User: An arginine on one of this target's helices lies among acidic and hydrophobic residues. The target is an alpha/beta fold hydrolase from Nocardia jiangxiensis, possibly just one domain, and the binder is a nanobody.

Target sequence: MRFVLVHGGFHGAWCWGRTISELRQLGHDAIAIDLPGHGDRRDQRSTLSDRRDAIVEAVEPGDVLVGHSSGGYDITVAADVIPELLRHLVYLAASLPLEGRTLLEATGGALRVKRAMDRSRT

Starting nanobody: QVQLVQSGGGLVQAGGSLRLSCAASVRDYTVPLMGWYRQAPGKQRELVADITRGGSTNYADSGKGRFTISRDNAKNTVYLQMNRLKPEDTAVYYCHALVYRDRPKKAWGQGTQVTVSS

Here is the predicted structure of the unmutated complex.
Amino acid sequence: MRFVLVHGGFHGAWCWGRTISELRQLGHDAIAIDLPGHGDRRDQRSTLSDRRDAIVEAVEPGDVLVGHSSGGYDITVAADVIPELLRHLVYLAASLPLEGRTLLEATGGALRVKRAMDRSRT
Amino acid sequence: QVQLVQSGGGLVQAGGSLRLSCAASVRDYTVPLMGWYRQAPGKQRELVADITRGGSTNYADSGKGRFTISRDNAKNTVYLQMNRLKPEDTAVYYCHALVYRDRPKKAWGQGTQVTVSS
């Protein structure tokens, strides 16, 4: 599986380095992004639509979106745009750095994005 | 190939209404998001509203309560109903779409002038 890792407030893509390395050792792929207003994009405007679009532009078919803390809101809004491209949404409240195996276990419990989004619309 | 063709716009007195339309001419693409941006002279382009294929809407504060976005998925057409127009709504309005075949990409319409006289 390929994971798109979305940081929370006061964080950036830099917070995922160990998680990415461990996921790759377990035979998966991962990328981490900086949301607008954070990390390497700290000078960019950071509206909800700006953050949503940054996530959507990073997605490839079959991706798992992972949101840490406030990043969970951003992945939810992004998933509403392209639910058919996403495999799972994973919401993390745990402290970082996170072990890759722990993330895989959390992913194994996640609902398929299409079913989860359908429930939120009823 | 993706082409967004806008219609509507023009001159209207304050308090009036306009309806903008934008049709996406796409082959082998899905269109998960459509919407409208506007740009007034000397200002940055800003979101007005957008709508997902599933019907979820997002409105900027400036038009909230006065503007209504809708779409016809069968025609890949998005509409913006603008009511109670103010001189501050004067801008070039751009249709926007996110289109998808192998990866998501953005597409823009040609722009249409909306002018609201006092």

How do they meet?

Model: All structures and binding effects here are model predictions, not experimental findings. Numbering runs sequentially along each chain, without an antibody scheme.

That arginine, target R52, forms a salt bridge with binder D50. The binder's S56 and N58 hydrogen-bond to target D80 and S49, and its K106 pairs with target E57. Binder P32, T52, L98 and Y100 cover a hydrophobic patch of target V56, P61, V81, I82 and L85. Each round edits the nanobody and is compared with the parent, the best design so far.

User: What does S56G+L98H+P104K do?

Model: Computed binding goes down. In the parent, CDR2's S56 bonds to target D80, while CDR3's L98 rests on target V56 and P104 grazes it. The variant has no reliable pose. Losing a hydroxyl and putting polar groups beside a valine could both contribute.

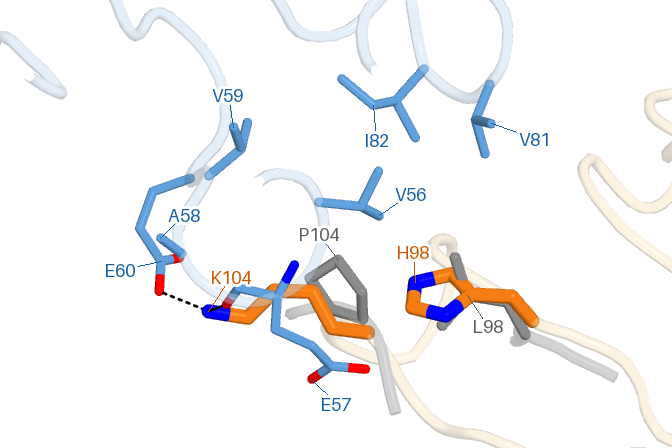
Binder edits P104K and L98H near target V56, E57 and V59, with old side chains gray, new ones orange and target residues blue. In every panel, a dashed line is a polar contact in that particular model; the text goes by what most predictions agree on, which may be fewer bonds.

User: And D50K+S56N?

Model: The pair is predicted to be damaging, and the model cannot settle on a pose. Lysine puts a positive charge where aspartate paired with target R52, so repulsion is plausible. Asparagine may also miss serine's bond to target D80.

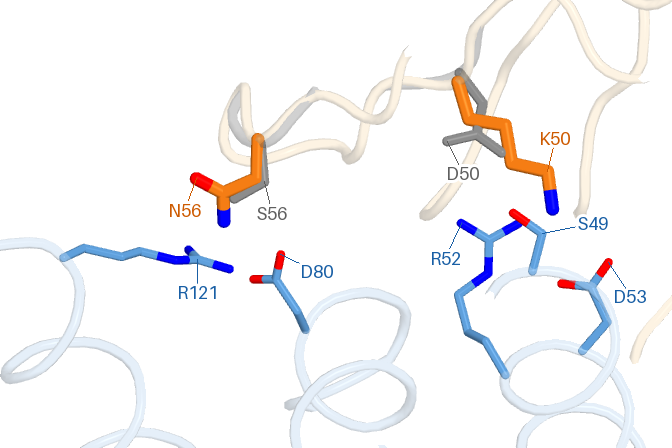
D50K and S56N, overlaid on the parent's pose, near target R52 and D80.

User: How does P32V+T52F fare?

Model: It lowers computed binding. Binder P32, in CDR1, and T52, in CDR2, both lie against target V81, with the proline also reaching I82. Phenylalanine may be too bulky and valine may reshape the loop, but the uncertain pose confirms neither.

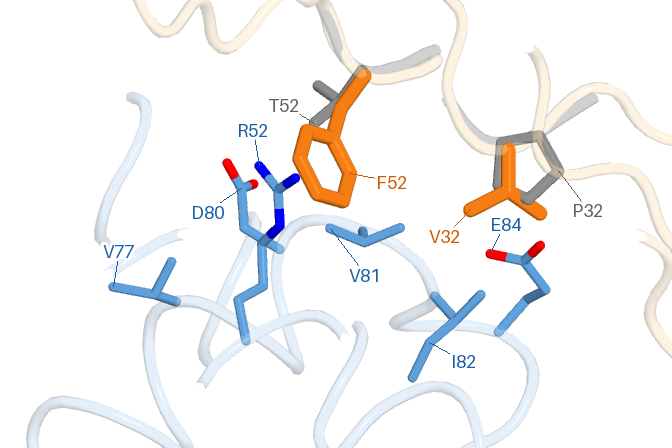
T52F and P32V, overlaid on the parent's pose, near target V81 and I82.

User: What about D50Q+G54Y?

Model: Down goes computed binding, with no dependable placement. Glutamine lacks the charge that complemented target R52. Binder G54 had no stable contact, though tyrosine could restrict a CDR2 turn that glycine allows.

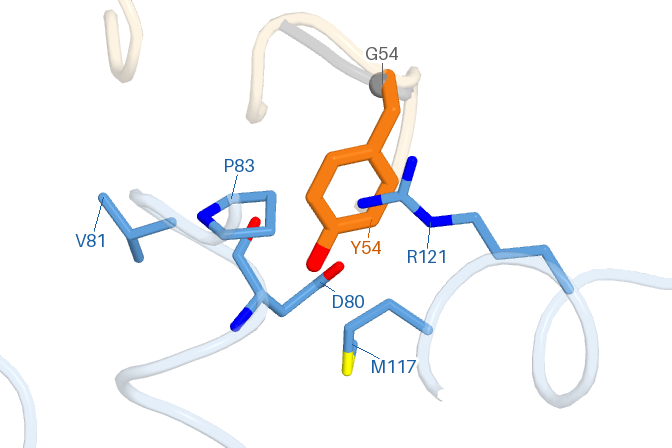
G54Y, overlaid on the parent's pose, near target D80, V81 and P83.

User: P32L+T52S+G54P?

Model: These are predicted to be damaging together, and the pose is unresolved. Serine drops a methyl group from the side chain touching target V81. Removing one proline and adding another may also distort CDR1 and CDR2.

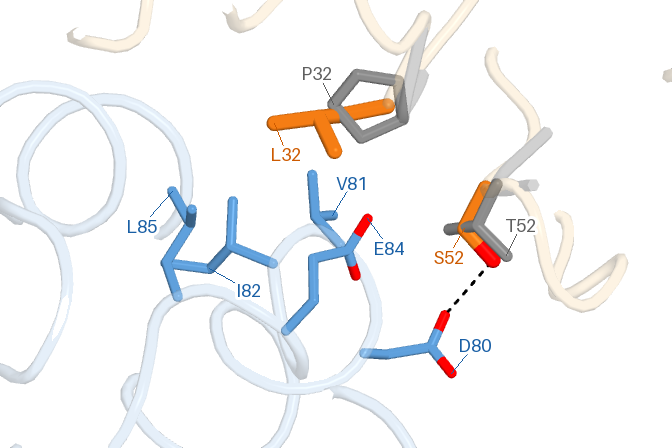
P32L and T52S near target D80, V81 and I82.

User: What happens with L33E+G54S?

Model: Computed binding falls. Binder L33, in CDR1, only brushes target R52 and V81 in the parent. Glutamate might suit the arginine, but is a poor neighbour for valine. With G54 also replaced and no trustworthy pose, the cause stays open.

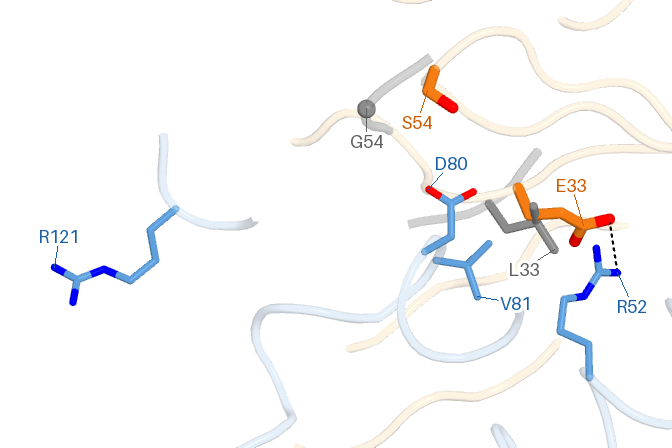
L33E and G54S near target R52, D80 and V81.

User: And P32L+R103Y?

Model: The prediction is a damaging change, again without a clear pose. Binder R103, in CDR3, had no lasting contact, so suspicion falls on losing proline's compact fit against target V81 and I82, though that edit is not isolated.

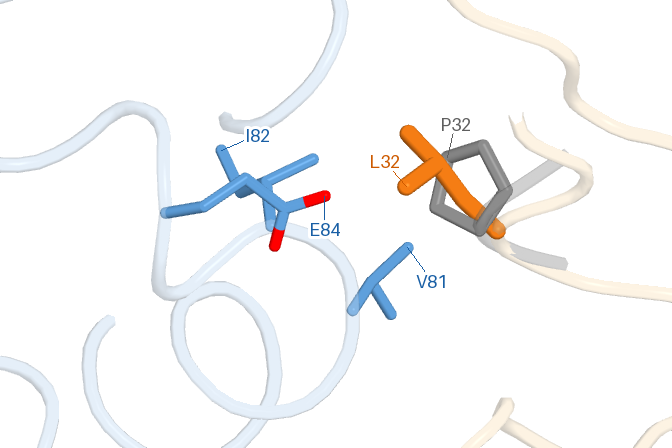
P32L near target V81, I82 and E84.

User: What comes of P32A+P104G+K106G?

Model: Computed binding drops, and no convincing complex emerges. Alanine offers less surface to target V81 and I82, and glycine cannot keep K106's salt bridge to target E57. The glycines probably loosen CDR3 too.

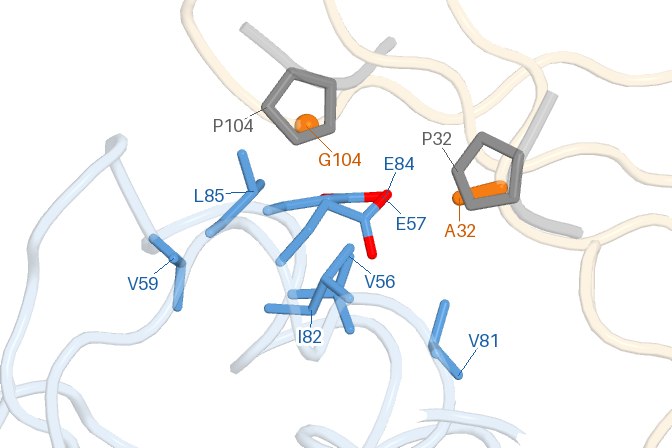
P32A and P104G near target V56, V81 and I82.

User: How about P32L+Y100R+K106S?

Model: That set is predicted to be damaging. Arginine puts a charge where the CDR3 tyrosine lay on nonpolar target P61 and L85, while the proline and the lysine's charge are also gone. The pose is too uncertain to apportion blame.

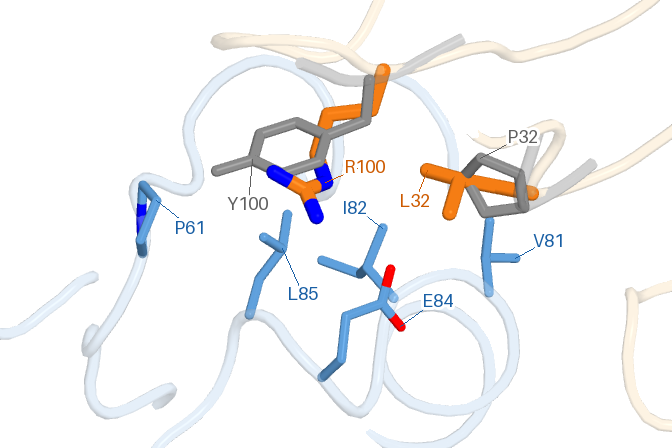
P32L and Y100R near target P61, V81, I82 and L85.

User: D50Y+K106T?

Model: Computed binding declines, leaving no credible pose. Neutral side chains replace the partners of target R52 and E57, so lost charge pairing is a likely explanation. The starting nanobody remains the parent.

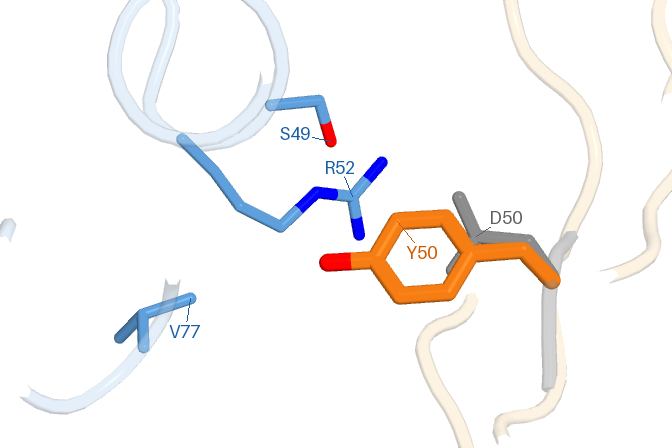
D50Y, overlaid on the parent's pose, near target S49, R52 and V77.

User: What does R53A+P104V do?

Model: Computed binding goes up sharply, and this becomes the parent. Where P104 only skimmed the target, valine sits firmly against V56, a good nonpolar match. Binder L33 now leans on target R52, although K106 loses its bridge to E57. Binder position 53, in CDR2, has no steady contact before or after, but an indirect contribution cannot be excluded.

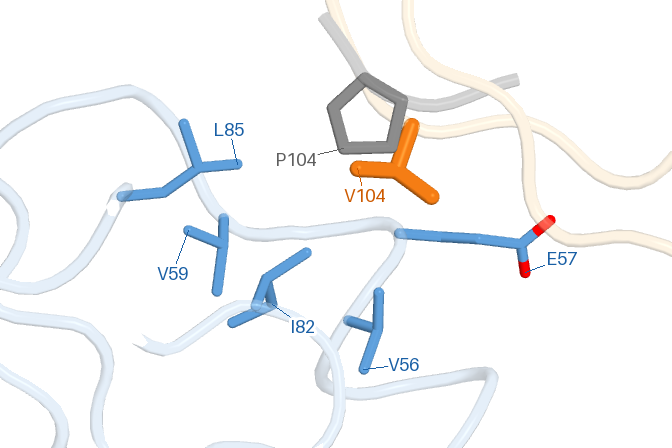
P104V near target V56, E57 and L85.

User: And N58L+Y100F?

Model: The pair is predicted to be advantageous, and both edits carry forward. In CDR2, leucine trades a hydrogen bond to target S49 for packing against it. In this parent Y100 rests on target L85, whereas phenylalanine covers P61 as well, perhaps because a ring without a hydroxyl suits that nonpolar surface. Binder V104 also gains contact with target E57.

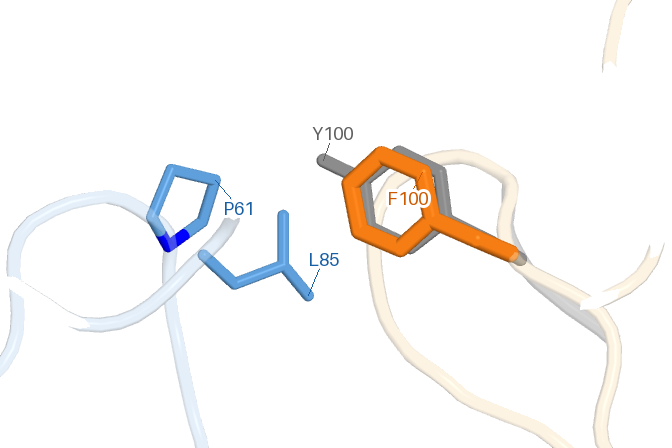
Y100F beside target P61 and L85.

User: What about L33Y+L98Y?

Model: Computed binding goes down steeply. The parent's L33 nestles against target R52 and V81, and its L98 against D53 and V56. With tyrosines the pose becomes unreliable, suggesting that at least one of these spaces cannot take a large polar ring.

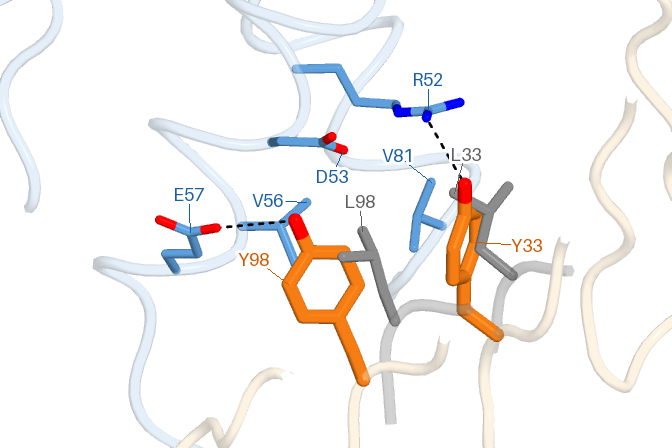
L98Y and L33Y near target R52, D53, V56 and V81.

User: How does D50E+F100Y+K106R fare?

Model: It is predicted to be severely damaging. Glutamate keeps the bridge to target R52, and arginine bridges both target D53 and E57, where this parent's lysine bridged D53. But tyrosine loses target P61, binder P32 loses I82, and binder L33 loses R52 and V81. The larger charged side chains may push the surfaces apart, costing more in packing than they return.

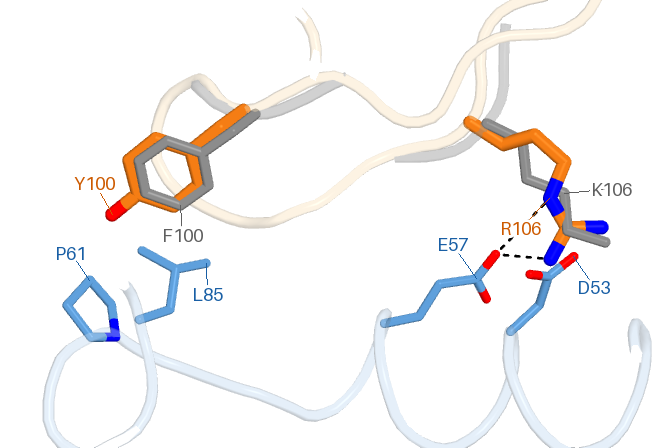
K106R and F100Y near target D53, E57, P61 and L85.

User: L33M+S56Y?

Model: This brings computed binding down, so the parent stays. Methionine keeps leucine's contacts with target R52 and V81. Tyrosine lies against target D80 and R121, where serine now only grazes D80, and binder K106 regains its E57 bridge. These contacts do not explain the decline.

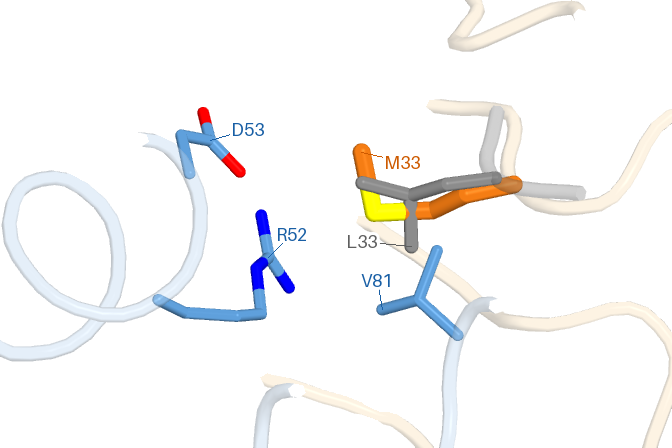
L33M near target R52, D53 and V81.

User: And T30S+S56T+D102Y?

Model: Computed binding goes up, and all three edits are kept. Threonine turns serine's faint touch on target D80 into a hydrogen bond with packing, plausibly because its methyl helps position the hydroxyl. In CDR3, Y102 just reaches target P61, where aspartate had no stable contact, and K106 bridges target E57 again. CDR1 position 30 has no steady contact either way. The edits' shares cannot be separated.

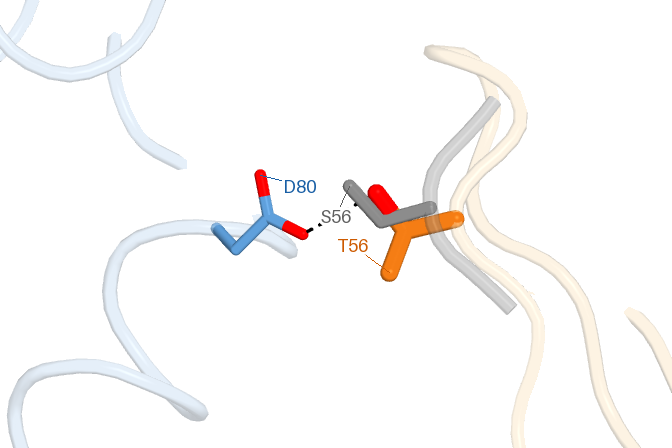
S56T beside target D80.

User: Which design is best overall?

Model: The one carrying T30S+R53A+S56T+N58L+Y100F+D102Y+P104V. Its computed binding is far above the start's, and its interface is confidently modelled, including a backbone hydrogen bond between binder framework R45 and the target's own R45.

Final nanobody: QVQLVQSGGGLVQAGGSLRLSCAASVRDYSVPLMGWYRQAPGKQRELVADITAGGTTLYADSGKGRFTISRDNAKNTVYLQMNRLKPEDTAVYYCHALVFRYRVKKAWGQGTQVTVSS

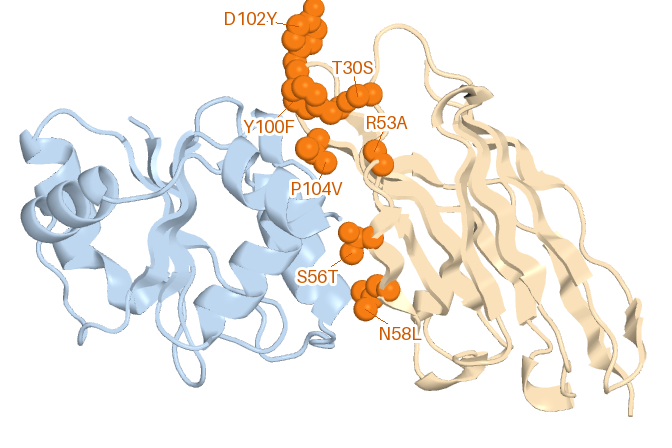
The final complex, target pale blue and binder pale orange, with side chains that differ from the start as orange spheres.

User: So what does this target want from a binder?

Model: The predictions favor close nonpolar packing flanked by well-fitted polar partners, though every edit came in combination, so individual preferences are inferences.

On the hydrophobic patch, they favor binder P32 and T52 against target V81, aliphatic L98 and V104 against target V56, and aromatic F100 over target P61 and L85. Binder leucines at 33 and 58 suit target R52 and S49. The polar partners are a short acid, D50, for target R52, a small branched hydroxyl side chain, T56, for target D80, and K106 for target E57.

They disfavor replacing binder P32 or G54, removing or reversing the charge at 50, putting large rings at 33, 52 or 98, and bringing charges onto the hydrophobic patch. Avoid, too, trading packing for salt bridges: extra charge pairs can accompany lower predicted binding.